# Editing a minibinder against an Undibacterium N-acetyltransferase

The surface covered by the binder was mostly one helix and the loop leading into it, on an N-acetyltransferase from Undibacterium. The 63-residue minibinder met this mix of greasy and charged side chains with its first helix, fourth helix and N-terminal loop. Every structure and binding effect here was computed with a model, and none was measured.

Target sequence: MQTVLSQALHTPRLIVRAIQENDLPDLFKVFSDDTVTRFLPYITWEDTLAAHSWYARAREMAAQASAVQCVIVDKESSQVIGSCLLFRFDTESERCELGYALAQSHWGGGYMAEALRALLTHAFGEMGINRVEAEVDPRNPASAQLLRKLGFTQEGLLRQRWKMKGEIKDTWMFSLLRDEWQAANRPG

Starting binder: MRPDDRELTAEEFRKLRAFIEKYAETIRSMSDAELEAFLAEHGREVVGRNRWLVRAVRLYVRR

Modelled complex:
């Protein structure tokens, strides 16, 4: 199982590629918005300390081969409009987890689905992943709708799964299997 | 996830900012290795042992 994104992924409107330090000014616009961060495990970024702390952690996880942190670049504007990542790799089980966030200004335009189709195609193909998991806060139905559109199955409710930002929360567990992805996305 | 790799809370960020501002002149004079040791010894009660914060602290003190 490969855990590195060695080449940028291209879609009609987007580039999905590994994060770089100079992406942080654009990402600050994304993660300084409370609406975007509401269901994320980190607080809204107040300043450069928050941004660089987040980036440093992303770099550490990449160095440990425990995450692939990407950005989503809008080809038309060259602006970074969001992020996505694969993490919690289990090599023997060929499993990982998916996370993502998008600037509020770009919600409703199909951008995240487009970016995640590219990332999932790469995960199930070149990375050799069999199972991708995603956890969704039940109060975030838009995220659940996105995962269902991508073909994920809701497997259950994990009660009191996390303590995050001072709150104990349940999560819905979603999953997607390589054979399901390949069957739904067979060429021609 | 390792205990030292968790996300910082709002309170931890506030304490870290105050710590950096209190020692700003000292931190500016340190090498990266000295700063790492300084954070491990004197910043632990704020953010634990987070060697990967050296660059974040360095950039913040320059603002």
């Amino acid at each position: 199982m490969q855990t590195v994104l060695s080449q940028a992924l291209h879609t009609p409107r987007l580039i999905v590629r590994a994060i770089q330090e100079n992406d942080l000014p654009d990402l600050f616009k994304v993660f300084s918005d409370d609406t975007v961060t509401r269901f994320l495990p980190y607080i809204t970024w107040e300043d450069t300390l928050a941004a660089h702390s987040w980036y440093a952690r992303a770099r550490e996880m990449a160095a440990q081969a425990s995450a692939v942190q990407c950005v989503i670049v809008d080809k038309e504007s060259s602006q970074v409009i969001g992020s996505c990542l694969l993490f919690r790799f289990d090599t023997e089980s060929e499993r990982c987890e998916l996370g993502y966030a998008l600037a509020q200004s770009h919600w409703g335009g199909g951008y995240m689905a487009e970016a995640l189709r590219a990332l999932l195609t790469h995960a199930f193909g070149e990375m050799g992943i069999n199972r991708v998991e995603a956890e969704v806060d039940p109060r975030n139905p838009a995220s659940a709708q996105l995962l269902r559109k991508l073909g994920f199955t809701q497997e259950g409710l994990l009660r009191q799964r996390w303590k995050m930002k001072g709150e104990i929360k349940d999560t819905w567990m979603f999953s997607l299997l390589r054979d399901e992805w390949q069957a739904a996305n067979r060429p021609g | 996830m390792r205990p030292d790799d968790r996300e910082l809370t709002a309170e931890e960020f506030r304490k870290l900012r105050a710590f950096i501002e209190k020692y700003a002149e000292t931190i500016r004079s340190m090498s990266d290795a000295e700063l790492e040791a300084f954070l491990a010894e004197h910043g632990r009660e704020v953010v634990g042992r987070n060697r990967w914060l050296v660059r974040a602290v360095r950039l913040y003190v320059r603002r």

Each candidate was made from, and compared with, the working design, the best one up to that point. Edited positions always belong to the binder.

1. Arginine 2 to glutamine, leucine 8 to methionine, phenylalanine 13 to proline and tyrosine 60 to phenylalanine came together. Predicted affinity fell steeply, and no reliable pose emerged. Phe13, in the first helix, had rested against the target's Ile43, Leu49, Ala50 and Ser53. Proline removes that ring and disrupts helices, making it the likeliest suspect.

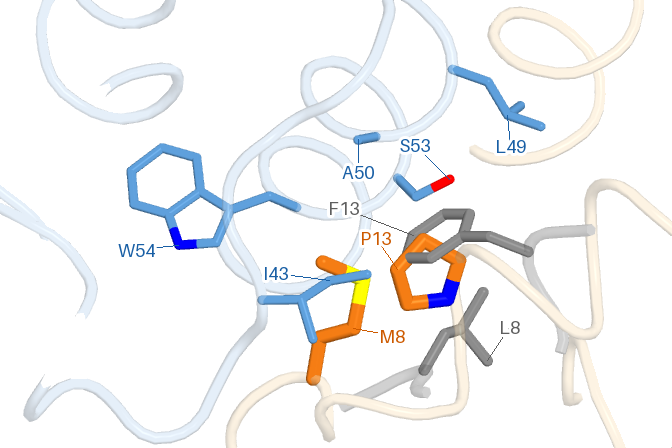
Phenylalanine 13 to proline and leucine 8 to methionine near target Ile43, Leu49 and Ser53, with old side chains gray, new ones orange and target residues blue. Each close-up shows one of several predicted models, with close polar atoms joined by dashes; a bond that most other predictions lack is treated as absent in the text.

2. With phenylalanine 13 to tyrosine alone, predicted affinity was lower. The ring kept all four neighbors and added a hydrogen bond to target Ser53. Burying a hydroxyl in this mostly greasy spot may have cost more than the bond repaid.

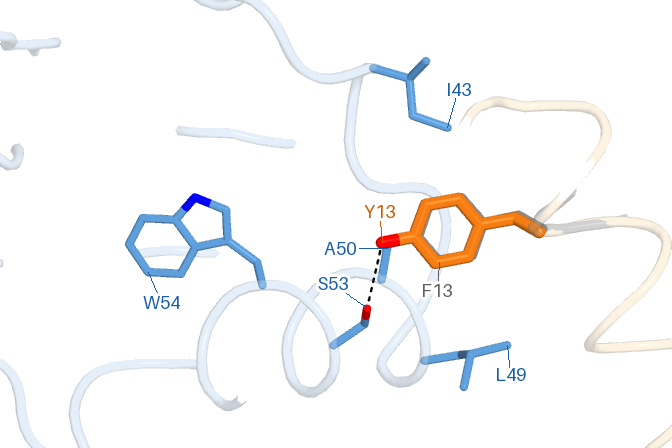
Phenylalanine 13 to tyrosine among target Ile43, Leu49, Ala50 and Ser53.

3. This candidate combined glutamate 7 to valine, leucine 53 to isoleucine, alanine 56 to phenylalanine and leucine 59 to alanine. Predicted affinity held about level. In a shifted pose, Phe56 spread across the target's Leu49, His52, Ser53 and Ala56. Meanwhile position 7 gave up its salt bridge to target Arg57, and positions 53 and 59 lost steady contact. Gains and losses perhaps canceled, and the edits were dropped.

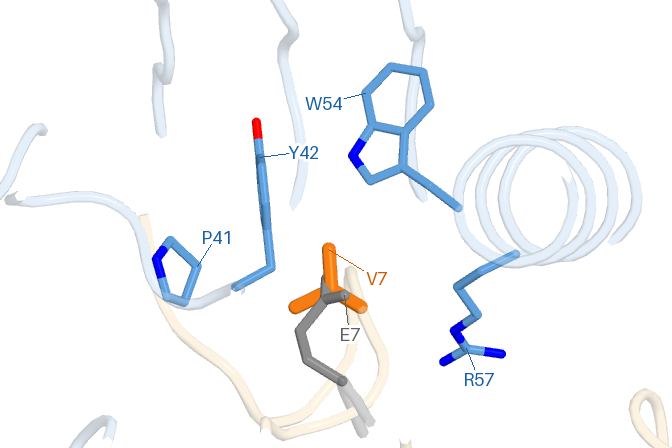
Glutamate 7 to valine beside target Pro41, Tyr42 and Arg57.

4. After arginine 17 to aspartate, predicted affinity fell sharply. This first-helix arginine had formed salt bridges with the target's Glu46 and Asp47. Aspartate would face them with a like charge, which probably explains why no dependable pose was found.

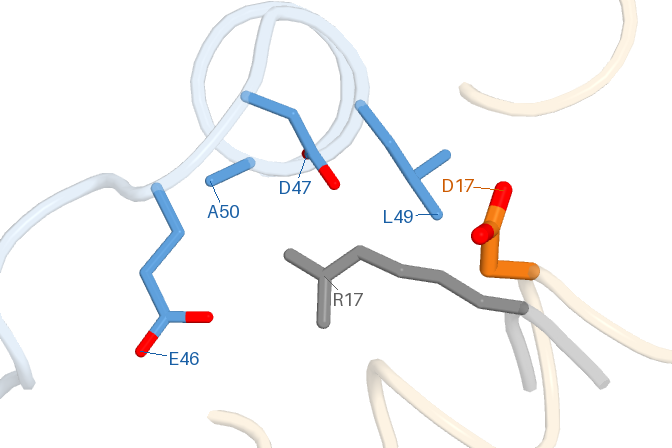
Arginine 17 to aspartate opposite target Glu46 and Asp47.

5. Leucine 53 to threonine was paired with alanine 56 to leucine. Predicted affinity was far lower, and the model could not place the binder with confidence. These fourth-helix positions had touched target Ser53 and His52, respectively. Bulk at 56 is an incomplete explanation, since phenylalanine had fitted there in candidate 3, though with different companions.

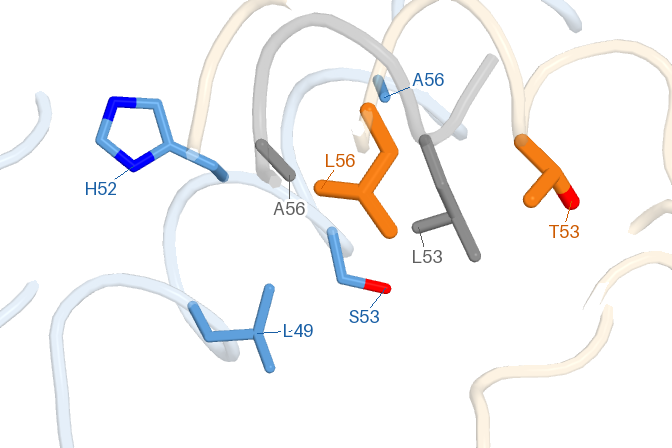
Leucine 53 to threonine and alanine 56 to leucine near target His52 and Ser53.

6. Threonine 9 to glycine left predicted affinity essentially unchanged. Both versions of this loop residue only grazed target Ile43, so the side chain apparently contributed little. The working design kept threonine.

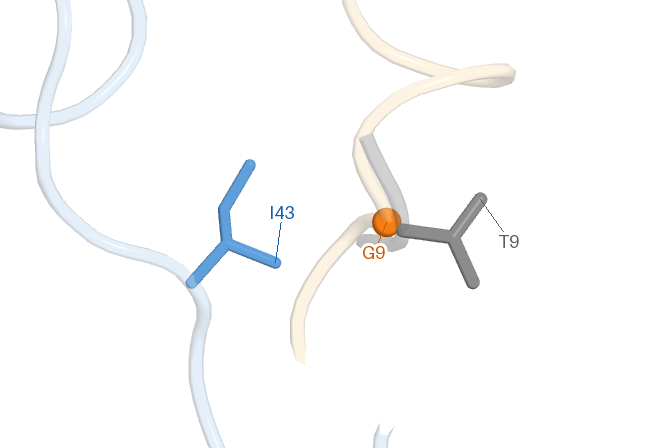
Threonine 9 to glycine near target Ile43.

7. The edits were arginine 6 to isoleucine, leucine 16 to phenylalanine, valine 57 to isoleucine and leucine 59 to glutamine. Predicted affinity fell. Gln59 gained a hydrogen bond to target His52, and the binder's Asp4 and Asp5 paired with target Arg88. But the pose moved, breaking the binder's Glu7 salt bridge to Arg57 and its Ile20 contact with Leu49. The new polar links seemingly did not compensate.

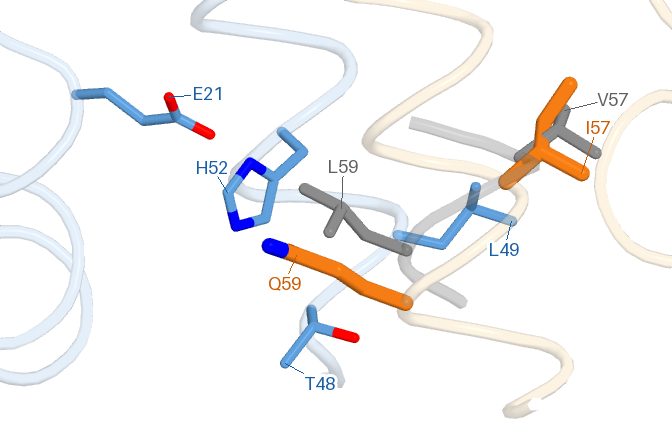
Leucine 59 to glutamine and valine 57 to isoleucine near target Leu49 and His52.

8. Aspartate 5 to asparagine, glutamate 7 to glutamine, tryptophan 52 to tyrosine and arginine 55 to methionine were tried together, and predicted affinity rose. Tyr52 kept tryptophan's contacts with the target's Ala56, Arg57 and Glu60, adding a backbone hydrogen bond with the last. Met55 traded a salt bridge to target Glu21 for packing against target Ala56 and Arg59. In the loop, Asn5 hydrogen-bonded to Arg57, while Gln7 lost the salt bridge there and lay against target Pro41 and Tyr42. Better packing may have outweighed the lost charge pairs, though no edit could be credited alone. All four entered the working design.

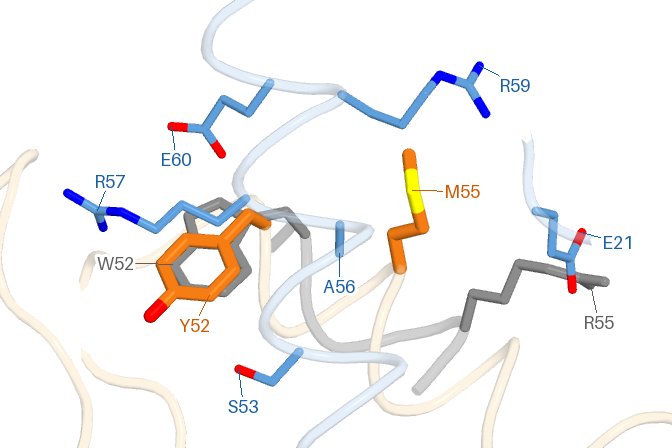
Tryptophan 52 to tyrosine and arginine 55 to methionine by target Ala56, Arg57, Arg59 and Glu60.

9. Next came methionine 1 to isoleucine, alanine 10 to glutamate, alanine 56 to glutamate and tyrosine 60 to phenylalanine. Predicted affinity was much lower, with no credible pose. Met1 had touched target Trp162, and Tyr60 had covered target Thr48, Leu49 and His52. The binder's Ala56 had sat against Ser53, where a buried charge could be costly, but the cause was not isolated.

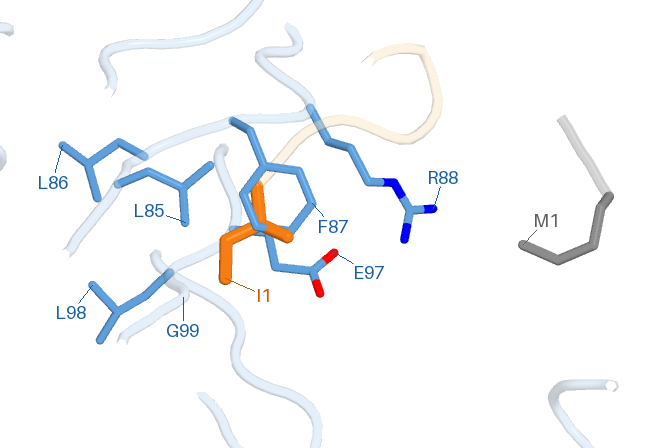
Methionine 1 to isoleucine, overlaid on the earlier pose, near target Leu85, Phe87 and Arg88.

10. Glutamate 41 to arginine plus arginine 44 to proline gave higher predicted affinity. Neither position, in the second helix and a following loop, steadily touched the target before or after. Elsewhere, the binder's Asn5 swapped a hydrogen bond from target Arg57 to Gln64, and its Gln7 settled against Arg57. The contacts offered no clear explanation, though proline might have stiffened the loop. Both edits were carried forward.

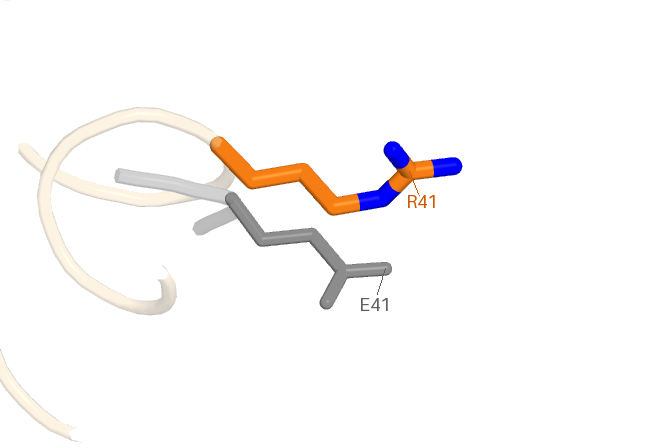
Glutamate 41 to arginine, with no target residue close enough to draw.

11. For methionine 1 to phenylalanine, arginine 51 to glutamate, leucine 53 to histidine and leucine 59 to glycine, predicted affinity fell a long way. The pose changed, with Phe1 reaching the target's Leu40, Pro41 and Gly99, and the binder's Asn5 and Gln7 losing contacts with Arg57. Glycine also gave up leucine's packing on target His52 and Tyr55, and may have loosened the fourth helix.

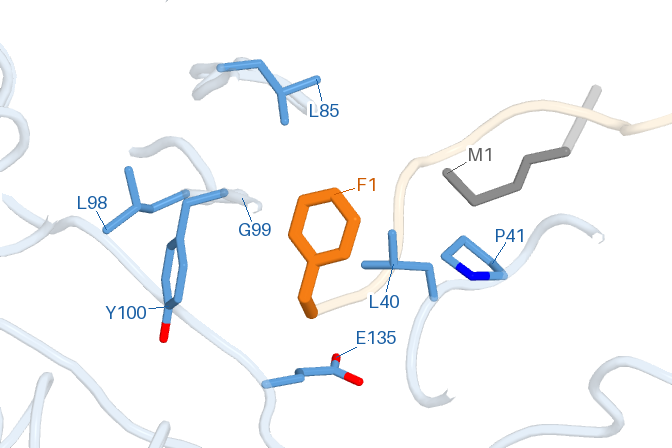
Methionine 1 to phenylalanine near target Leu40, Pro41 and Glu135, with the old binder overlaid on the new pose.

12. This candidate carried leucine 8 to tyrosine, tyrosine 52 to leucine, leucine 53 to valine and leucine 59 to arginine. Its predicted affinity was far lower. Leu52 no longer reached target Ser53 or Arg57, and Arg59 lost target Tyr55 while gaining a salt bridge to Glu21. Thinner coverage of the target helix plausibly outweighed the new charge pair.

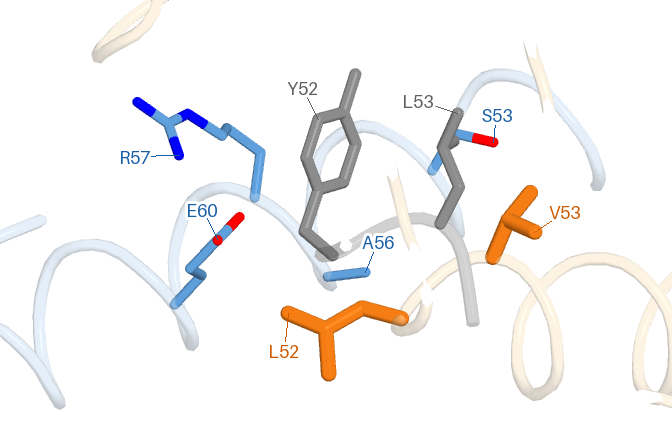
Tyrosine 52 to leucine and leucine 53 to valine facing target Ser53, Ala56, Arg57 and Glu60.

13. With alanine 10 to asparagine and arginine 62 to lysine, predicted affinity fell heavily. Asn10 pressed against target Ile43, which alanine had only brushed, putting a polar group on a greasy one. Near the C-terminus, lysine kept the charge but lost arginine's salt bridge to target Glu21. Either could have mattered.

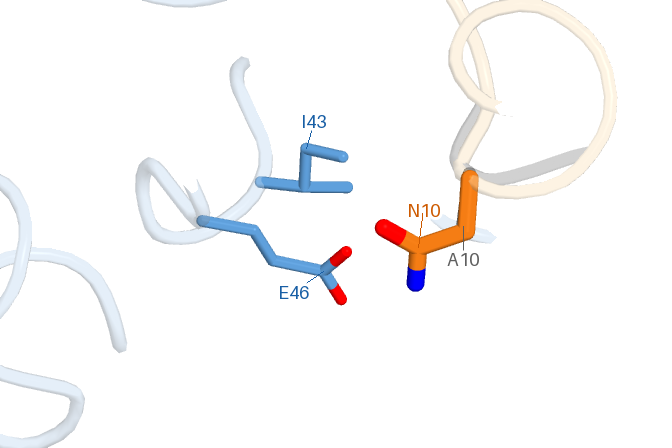
Alanine 10 to asparagine beside target Ile43 and Glu46.

14. Arginine 6 to tyrosine, alanine 10 to tyrosine, arginine 17 to glutamate and arginine 51 to lysine made up the next set. Predicted affinity was much lower, and the pose was uncertain. Arg17 had paired with target Asp47 and leaned on Leu49, while the other three made little or no contact. As in candidate 4, charge repulsion was a likely contributor.

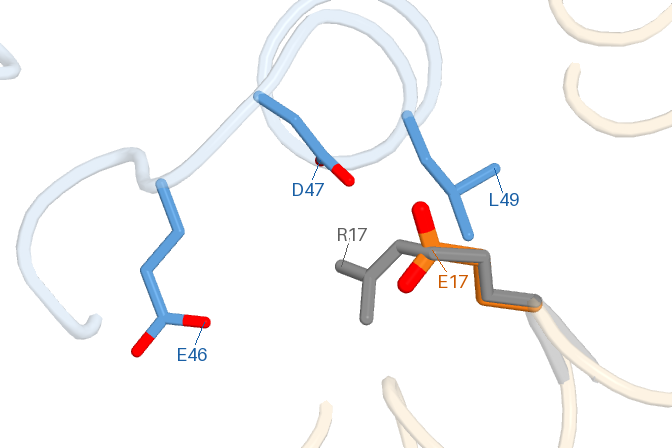
Arginine 17 to glutamate, overlaid on the earlier pose, near target Glu46, Asp47 and Leu49.

15. Arginine 6 to lysine, phenylalanine 13 to valine, tyrosine 52 to glycine and leucine 53 to methionine were combined. Predicted affinity fell drastically, leaving no trustworthy pose. Both lost rings had lain against four target residues, Phe13 around Leu49 and Tyr52 around Arg57. Valine and glycine were presumably too small to fill those spaces.

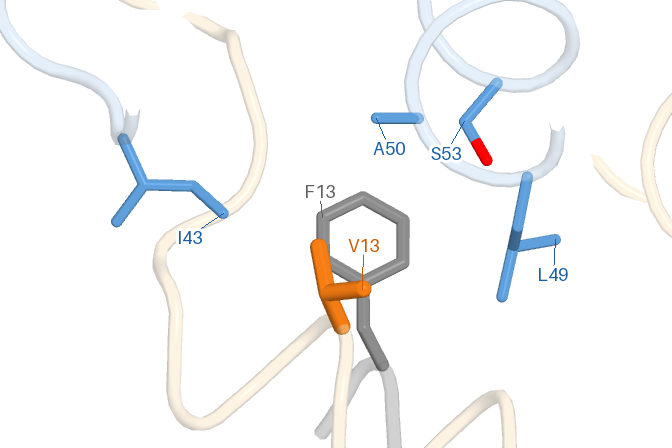
Phenylalanine 13 to valine facing target Ile43, Leu49, Ala50 and Ser53.

16. The edit was tyrosine 60 to glutamate, and predicted affinity rose sharply. At the end of the fourth helix, glutamate kept tyrosine's packing on target Thr48 and Leu49, and added hydrogen bonds to Thr48, His52 and the backbone of Leu49. A carboxylate suits such a cluster of donors, which the phenylalanine in candidates 1 and 9 could not have engaged this way. Glu60 joined the working design.

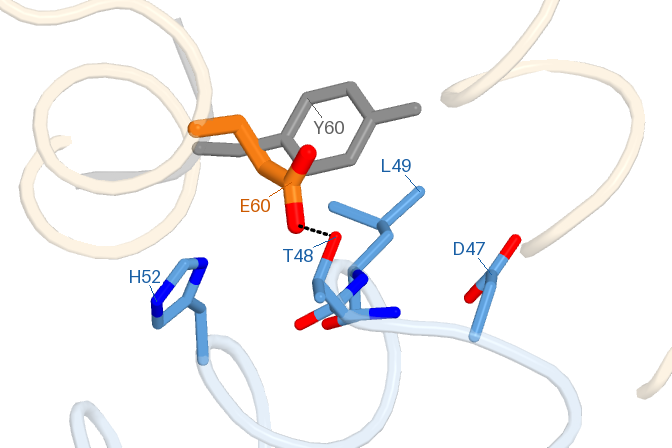
Tyrosine 60 to glutamate beside target Thr48, Leu49 and His52.

17. Methionine 1 to leucine, alanine 10 to methionine, leucine 16 to glutamine and arginine 62 to glutamate went in together. Predicted affinity was far lower, and no convincing pose appeared. Met1 had touched target Pro41 and Met164, Leu16 had rested on Leu49, and Arg62 had paired with Glu21. The edits thus made a greasy contact polar and reversed a matched charge, both plausible liabilities.

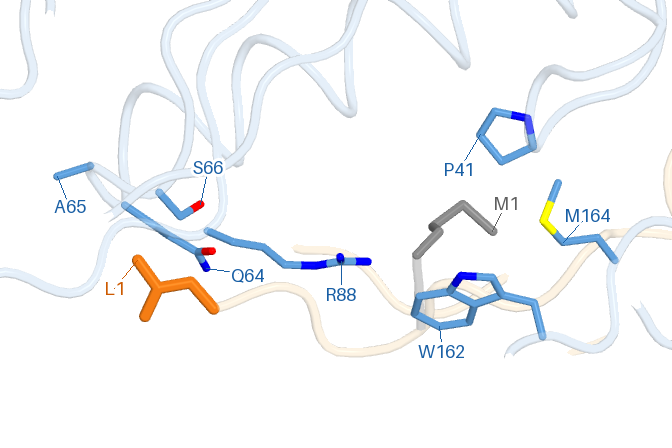
Methionine 1 to leucine, overlaid on the earlier pose, near target Pro41, Trp162 and Met164.

18. After glutamine 7 to glutamate, phenylalanine 13 to histidine, tyrosine 52 to tryptophan and arginine 62 to lysine, predicted affinity fell steeply. Glu7 regained its salt bridge to target Arg57 but lost Trp54. His13 hydrogen-bonded to target Asp47 but left Ser53, and Lys62 again missed Glu21. The pose shifted, and the binder's Met55 lost its packing. New polar bonds apparently could not cover these losses.

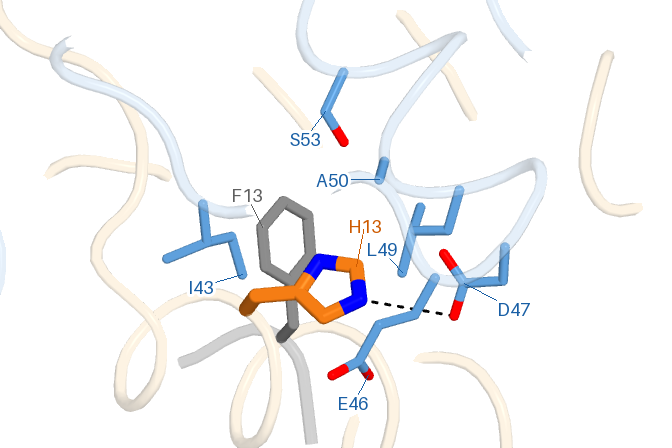
Phenylalanine 13 to histidine among target Ile43, Asp47, Leu49 and Ala50.

Candidate 16 was the best overall, combining its Glu60 with the edits from candidates 8 and 10. Its modeled interface was confident, and its predicted affinity was far higher than the starting binder's.

Final binder: MRPDNRQLTAEEFRKLRAFIEKYAETIRSMSDAELEAFLARHGPEVVGRNRYLVMAVRLEVRR

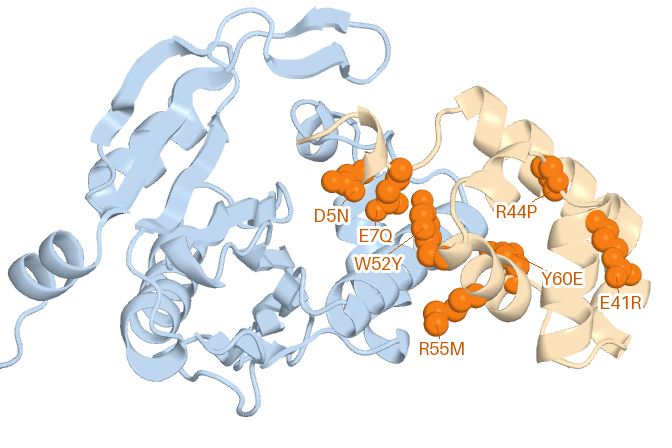
The final complex, with the target pale blue, the binder pale orange and side chains that differ from the start as orange spheres.

## What this target wants

The predictions favored a greasy center around the target's Leu49, covered by the binder's Phe13, Leu16 and Ile20. Even tyrosine at 13 lowered predicted affinity. Around that center, the clearest preferences were arginine at binder position 17, facing Asp47, and glutamate at 60, accepting hydrogen bonds from Thr48, His52 and the Leu49 backbone.

With evidence only from grouped edits, the predictions also favored an aromatic ring at binder position 52, methionine at 55 and leucine at 59 along the target helix, arginine at 62 for Glu21, and neutral amides at 5 and 7 near Arg57. They argued against an acid at 17, small or polar residues at 13, and giving up established packing for a stray salt bridge or hydrogen bond.